# Side-chain replacements in a nanobody against a bacterial NTF2 family protein

The target was a bacterial protein of the nuclear transport factor 2 (NTF2) family.

Target sequence: MSEAIVQKQVEAYNSRDVNQFLSYYSQTITIYQHPDELLVSGLAQMKQRYGRFFEQNPELHCEIVNRIVFGPYVIDFEKVTGTTEKCVLEAVAIYRVEAGLIQQVYFL

Starting nanobody (VHH) sequence: QLQLVESGGGLVQAGGSMRLSCAASGTIFNLFMGWHRQAPGKQRELVAKIYSSALVYDDSVKGRFTISRDNTKNTVYLQMNSLKVEDTAVYYCAAQRWLNQGAQYWGQGTQVTVSS

A model of the two together, with the target as the first chain:
């Protein structure tokens, strides 16, 4: 359940379909930079940031290198290419899924 | 909130060298780190940026300036050689998270004055 939702949002990300991407997230989504810096609160902020990001980066692609699934948590080591920076971006994202929607994300 | 503090600015003669440092209050290994500058009456412009092994320089500083970082000290450097009067500006350290393209952190700036 948790893995399936996170995987669907990766696929939407890779097609740069902002509305489909947002549909996997709670209206009260929060995104933090670990340990405690709030980056995004709510879908409106998320749409603004990811909508612009998708528009600016038409070749964007996220590869999941490793995934850990532990109950409601999914932890992905991601490699992202296709940004204007012309480099491989690496991230570790921790997703918490509840009621079929991503409720929180923490980036390391 | 990530804090950035620049140091190393000052007065230098044209042709001289200067090294700027930017100390971060937290880990920087996964951030875009960069230097921007703002000359009197001009808009702030990117000078150099570093992410992982990728480096970007403004054309006006290529071959003269070098950006580097020390992730164990959470510090970014700008080595400025062959300085010109037109390099006179306030230099700002900046940090940005790639997944959060709107979140950018700025230092207070350090003045660099190049005299002829």
């Amino acid at each position: 359940m948790s893995e399936a939702i996170v995987q669907k949002q990766v696929e939407a990300y890779n097609s740069r379909d902002v509305n489909q991407f947002l549909s996997y997230y709670s209206q009260t989504i929060t995104i933090y930079q670990h340990p405690d810096e709030l980056l995004v609160s709510g879908l409106a902020q998320m749409k603004q940031r990811y909508g612009r990001f998708f528009e600016q980066n038409p070749e964007l692609h996220c590869e999941i290198v490793n995934r850990i699934v532990f109950g409601p948590y999914v932890i992905d080591f991601e490699k992202v290419t296709g940004t204007t920076e012309k480099c491989v971006l690496e991230a570790v994202a921790i997703y918490r899924v509840e009621a079929g929607l991503i409720q929180q994300v923490y980036f390391l | 909130q990530l804090q950035l503090v620049e140091s190393g600015g000052g007065l230098v003669q044209a042709g001289g060298s200067m090294r700027l440092s930017c100390a971060a209050s937290g880990t920087i290994f996964n951030l875009f780190m960069g230097w921007h500058r703002q000359a009197p009456g001009k808009q702030r412009e990117l000078v150099a940026k570093i992410y992982s092994s990728a480096l970007v320089y403004d054309d006006s500083v290529k071959g003269r300036f070098t950006i580097s970082r020390d992730n164990t000290k959470n510090t970014v450097y700008l080595q400025m050689n062959s300085l010109k009067v037109e390099d006179t500006a306030v230099y700002y350290c900046a940090a940005q998270r790639w997944l959060n393209q709107g979140a950018q952190y700025w230092g207070q700036g350090t003045q660099v004055t190049v005299s002829s």

The site on the target comprised strand residues Gln33, Glu37, Leu39, Val80, Leu89, Glu90, Ala91 and Phe107, loop residues His34, Pro35, Glu85, Cys87 and Val88, and helix residues Arg49, Arg52 and Phe53. All structures and binding effects described here were computed predictions, not experimental findings.

Numbering was sequential along each chain. Every replacement was made in the binder, on the best design so far. The starting design had no reliably modelled binding position.

## Ala54→Trp

The predicted call on Ala54→Trp was worse binding. This CDR2 replacement exchanged a methyl group for a bulky indole, but neither design could be placed reliably, so no contact explained the loss.

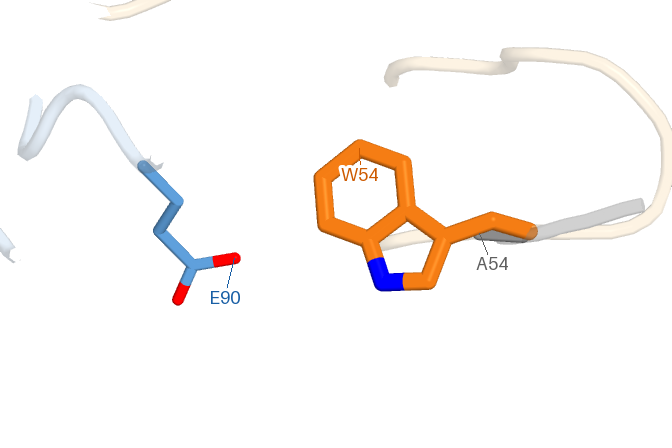
Ala54→Trp is shown near target Glu90, with the old side chain gray, the new one orange and target residues blue. Throughout, dashed lines are the polar contacts of just the one model drawn; the text counts only contacts that most of the models share.

## Tyr51→Trp + Tyr105→Ile

Engagement with the target likely faded with Tyr51→Trp + Tyr105→Ile. One aromatic ring was enlarged in CDR2 and another removed from CDR3. The binding position remained uncertain, and the two effects could not be separated.

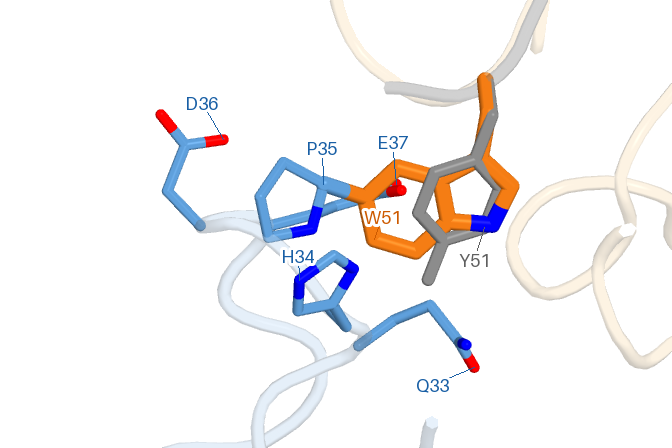
Tyr51→Trp is shown with target Gln33, His34, Pro35, Asp36 and Glu37.

## Phe32→Val

The computed verdict on Phe32→Val was reduced binding. Valine offered less packing surface at this CDR1 position, a possible cause that could not be checked without a dependable model of either complex.

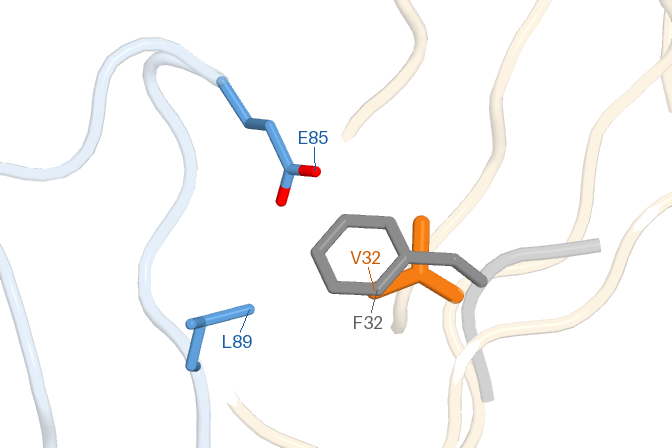
Phe32→Val is shown with target Glu85 and Leu89.

## Arg97→Tyr + Leu99→Pro

The Arg97→Tyr + Leu99→Pro variant was expected to bind more weakly than the starting design, which was retained. CDR3 lost a positive charge and gained a backbone constraint, but no trustworthy contacts were available to interpret the result.

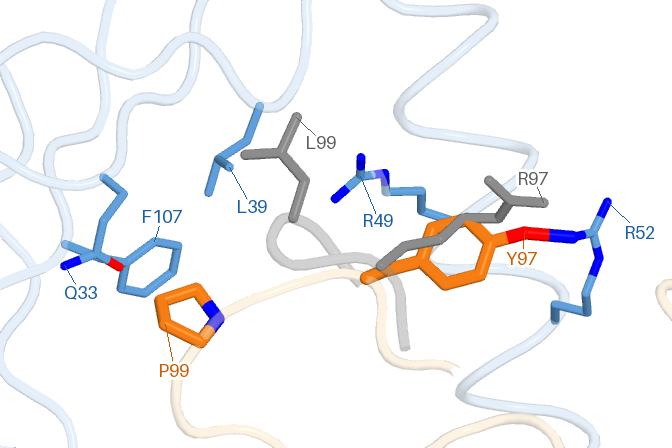
Arg97→Tyr + Leu99→Pro is shown with target Gln33, Leu39, Arg49, Arg52 and Phe107.

## Gln96→Arg + Gly102→Tyr

Gln96→Arg + Gly102→Tyr gave a far stronger predicted binder and became the best design so far. A defined complex emerged, in which binder Arg96 formed a salt bridge with target Glu85 and binder Tyr102 hydrogen-bonded to target Arg52. These CDR3 residues may have anchored the loop at two separate points, although neither was tested alone.

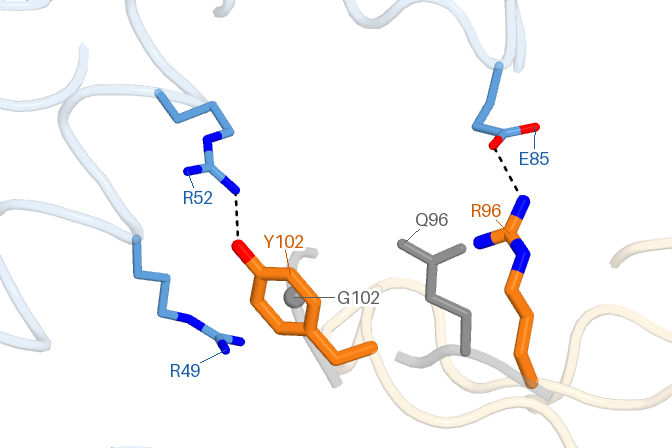
Gln96→Arg + Gly102→Tyr is shown with target Arg49, Arg52 and Glu85.

## Leu55→Thr

With Leu55→Thr, predicted binding ranked alongside that of the best design so far, and leucine was kept. Neither side chain at this CDR2 position touched the target consistently, which probably explained the tolerance for a smaller, polar residue.

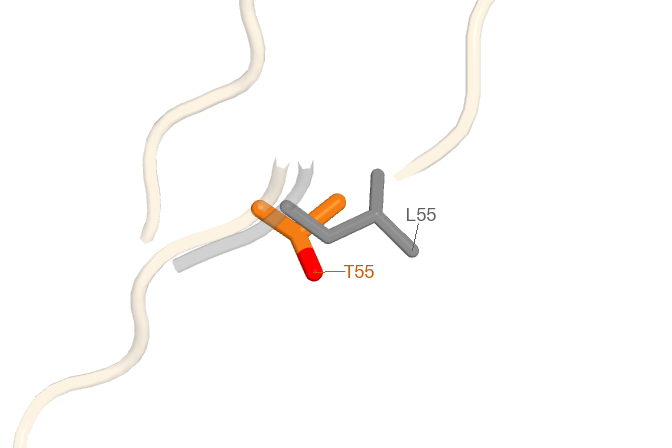
Leu55→Thr is shown, with no target residue near enough to draw.

## Tyr51→Gln + Arg97→Tyr

For Tyr51→Gln + Arg97→Tyr, the modelled call was far worse binding. Binder Tyr51 had rested against target Cys87 and Leu89 and hydrogen-bonded to the Glu90 backbone, while binder Arg97 had lain against target Gln33. The variant had no well-defined placement. Loss of the ring at 51, the charge at 97, or both may have been responsible.

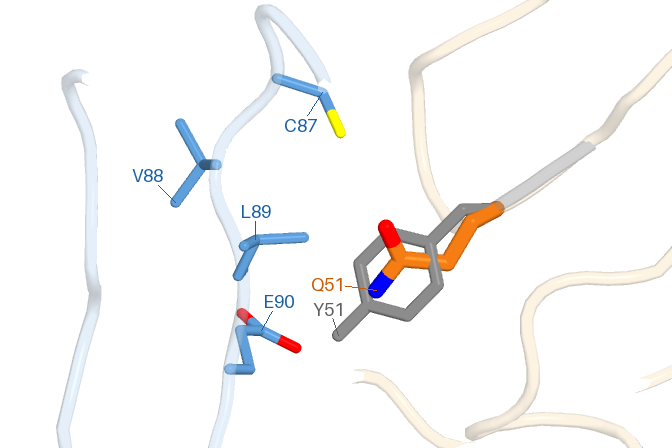
Tyr51→Gln is superimposed on the earlier complex, beside target Cys87, Val88, Leu89 and Glu90.

## Lys49→Ser + Arg97→Asn

Target engagement was predicted to weaken with Lys49→Ser + Arg97→Asn. In CDR2, serine lost the salt bridge from binder Lys49 to target Glu85. Binder Asn97 only grazed target Leu39, whereas arginine had contacted Gln33. The nanobody shifted, moving its Trp98 from target Val80 and Glu90 toward Phe53 and Phe107. Removing two positive charges plausibly suited these glutamate-bearing parts of the site poorly.

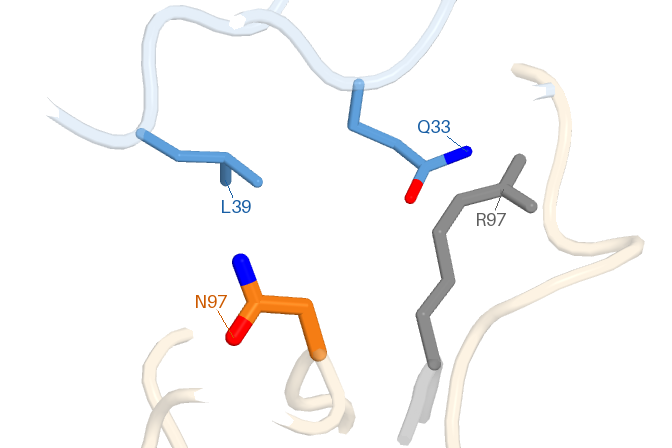
Arg97→Asn is shown with target Gln33 and Leu39.

## Asn30→Ile

The verdict on Asn30→Ile was greatly reduced predicted binding. Binder Asn30, in CDR1, had only brushed target Leu108, yet the variant could no longer be positioned reliably. That marginal contact did not account for so large a loss.

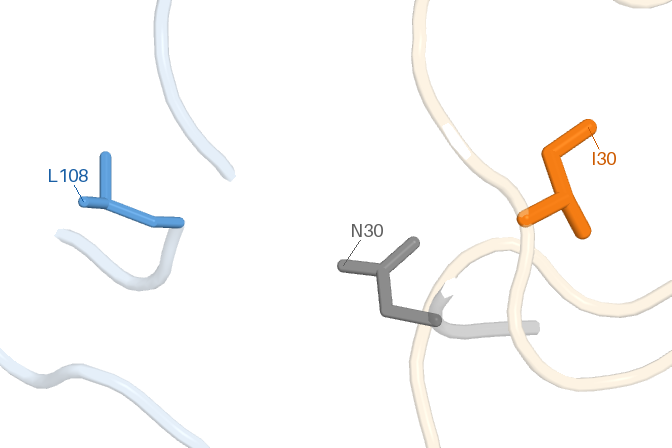
Asn30→Ile is superimposed on the earlier complex, beside target Leu108.

## Arg97→Ser + Leu99→Glu

The Arg97→Ser + Leu99→Glu variant was expected to bind far more weakly than the best design so far. Binder Arg97 had contacted target Gln33, and binder Leu99 had packed against target Phe107 while its backbone hydrogen-bonded to target Arg49. No dependable complex remained. A carboxylate probably fitted poorly against the aromatic ring, though shortening residue 97 may also have contributed.

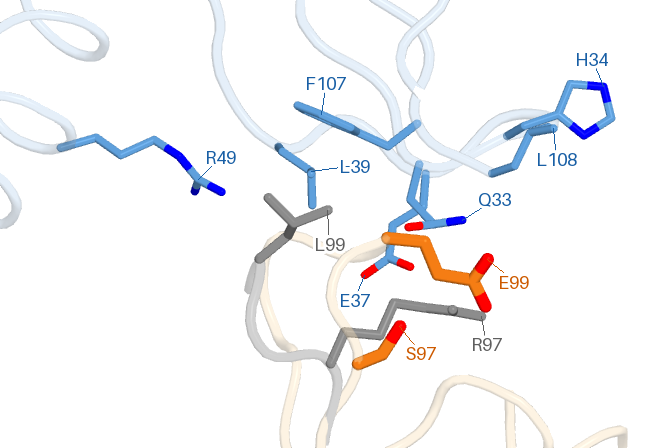
Arg97→Ser + Leu99→Glu is superimposed on the earlier complex, near target Gln33, Glu37, Arg49 and Phe107.

## Phe32→Tyr + Tyr51→Lys

Phe32→Tyr + Tyr51→Lys made a far weaker predicted binder. Both original rings had covered target Cys87 and Leu89, with binder Phe32 also reaching target Glu85, and the variant had no settled binding position. An added hydroxyl and a charged amine may have been too polar for this largely hydrophobic patch.

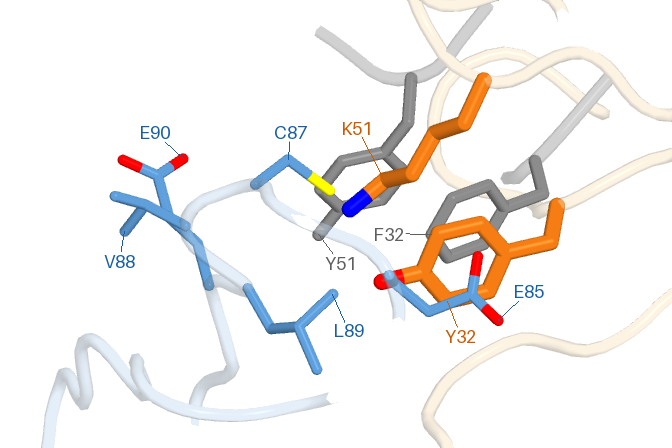
Phe32→Tyr + Tyr51→Lys is shown with target Glu85, Cys87, Val88, Leu89 and Glu90.

## Arg97→Lys + Ala103→Lys

With Arg97→Lys + Ala103→Lys, the binder ranked above the best design so far in predicted binding, and both replacements were carried forward. Binder Lys97 kept the contact with target Gln33, adding a hydrogen bond to the His34 backbone and a salt bridge with Glu37. Binder Lys103 lightly touched the same glutamate, where alanine had made no lasting contact. Better charge pairing was a plausible cause of the joint gain.

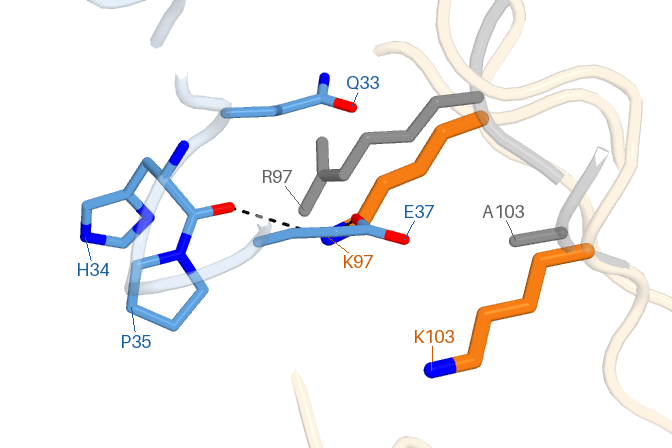
Arg97→Lys + Ala103→Lys is shown with target Gln33, His34, Pro35 and Glu37.

## Asn30→Arg + Phe32→Arg

The computed call on Asn30→Arg + Phe32→Arg was far worse binding. Binder Asn30 had by now formed a hydrogen bond to the target Glu90 backbone, and binder Phe32 still lay against target Glu85, Cys87 and Leu89. The variant lacked a reliable placement, suggesting that long, charged side chains could not substitute at one or both positions, despite the nearby glutamates.

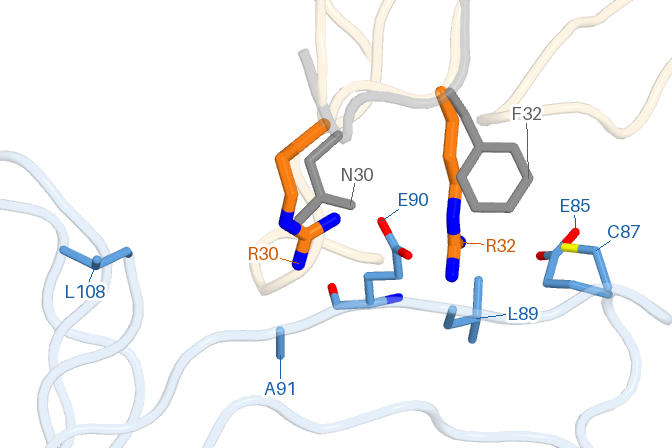
Asn30→Arg + Phe32→Arg is superimposed on the earlier complex, near target Glu85, Cys87, Leu89 and Glu90.

## Asn30→His + Asn100→Arg

Modelled engagement declined with Asn30→His + Asn100→Arg. Binder His30 scarcely reached target Glu90, losing the backbone hydrogen bond. In CDR3, Asn100 had hydrogen-bonded to target Glu37 and contacted Leu39. Arginine instead reached target Gln9, Tyr13, Tyr50, Tyr95 and Phe107 and formed a salt bridge with Glu78. The binder shifted, and its Tyr51 and Trp98 also lost their bonds to the Glu90 backbone. The new contacts apparently did not repay these losses.

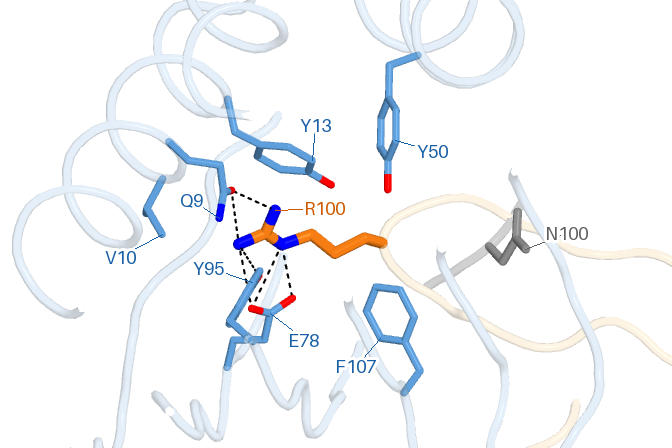
Asn100→Arg is shown with target Gln9, Tyr13, Tyr50, Glu78, Tyr95 and Phe107.

## Leu99→Pro + Asn100→Val

The predicted verdict on Leu99→Pro + Asn100→Val was reduced binding. Binder Pro99 contacted target Ala91 and Phe107, and binder Val100 contacted target Arg49 and Phe107. However, hydrogen bonds from binder positions 99, 100 and 102 to target Arg49, Glu37 and Arg52, respectively, disappeared. The new packing and a bond from binder Tyr105 to target Glu37 seemingly failed to compensate.

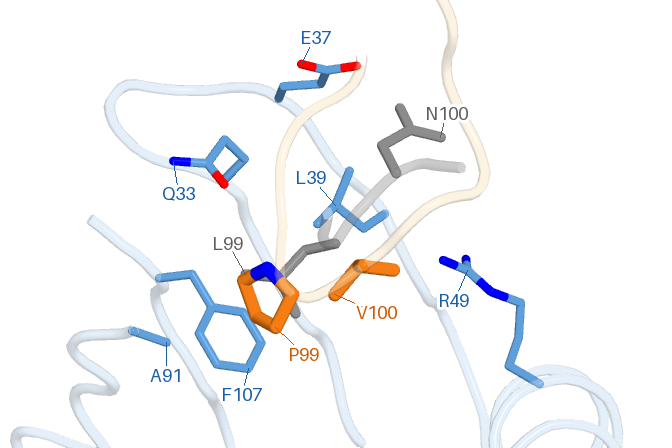
Leu99→Pro + Asn100→Val is shown with target Gln33, Glu37, Leu39, Arg49, Ala91 and Phe107.

## Gln101→Pro

The Gln101→Pro variant was expected to bind more strongly than the best design so far and took its place. Neither residue made a persistent target contact, so direct interactions did not explain the gain. Proline may have stiffened CDR3 in a favorable conformation.

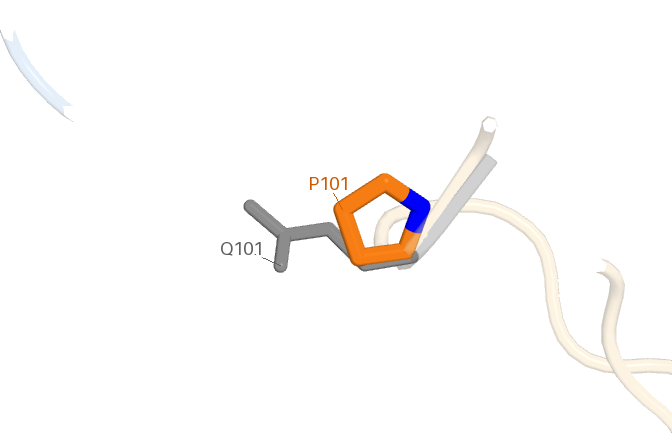
Gln101→Pro is shown, with no target residue near enough to draw.

## Ala54→Trp

As a variant of the best design so far, Ala54→Trp was a far weaker predicted binder. Binder Ala54 had just reached target Cys87, and with tryptophan the complex became uncertain. Together with the same replacement's loss in the starting design, this suggested little room for bulk here.

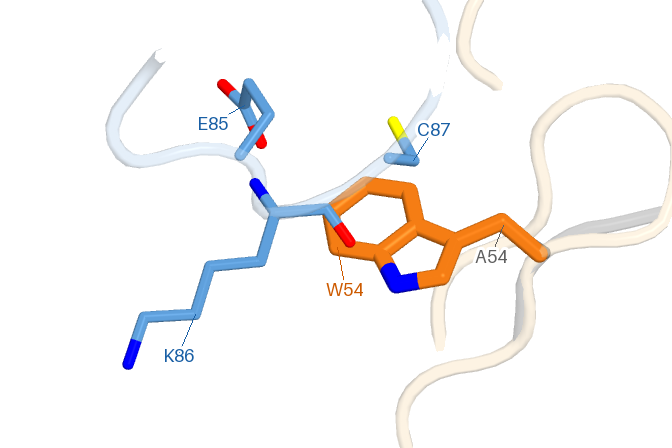
Ala54→Trp is superimposed on the earlier complex, beside target Glu85, Lys86 and Cys87.

## Gln96→Arg + Arg97→Lys + Gln101→Pro + Gly102→Tyr + Ala103→Lys

The best design overall carried these five CDR3 replacements. It had a confidently modelled interface and ranked far above the start in predicted binding.

Final sequence: QLQLVESGGGLVQAGGSMRLSCAASGTIFNLFMGWHRQAPGKQRELVAKIYSSALVYDDSVKGRFTISRDNTKNTVYLQMNSLKVEDTAVYYCAARKWLNPYKQYWGQGTQVTVSS

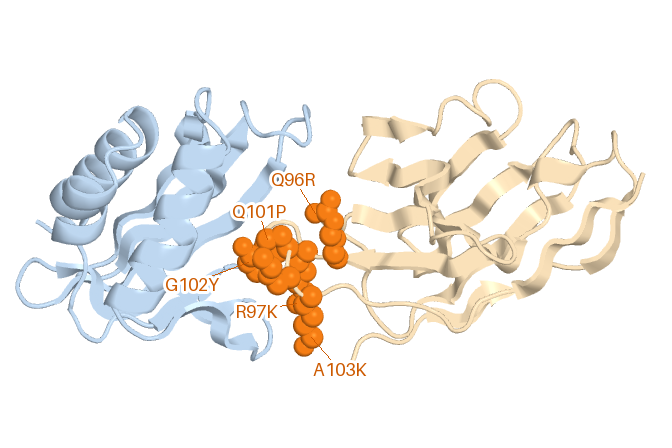
The final complex is shown with the target pale blue, the binder pale orange and side chains differing from the start as orange spheres.

## What the predictions favored

The predictions favored positive side chains facing two target glutamates: binder Lys49 and Arg96 paired with Glu85, and binder Lys97 and Lys103 with Glu37. They also favored aromatic binder residues, Phe32, Tyr51 and Trp98, around target Leu89, with binder Asn30, Tyr51 and Trp98 hydrogen-bonding to the target Glu90 backbone. In CDR3, hydrophobic Leu99 suited target Phe107, small polar Asn100 suited target Glu37 and Leu39, and proline was preferred to glutamine at 101. Binder Tyr102 arrived with the largest gain, although its bond to target Arg52 was not among the final contacts.

The predictions disfavored tryptophan at binder position 54, valine at 32 and isoleucine at 30. Paired replacements further argued against removing the positive charge at 97, placing charges on the aromatic patch, putting proline or glutamate at 99, and trading established hydrogen bonds for more extensive contact elsewhere.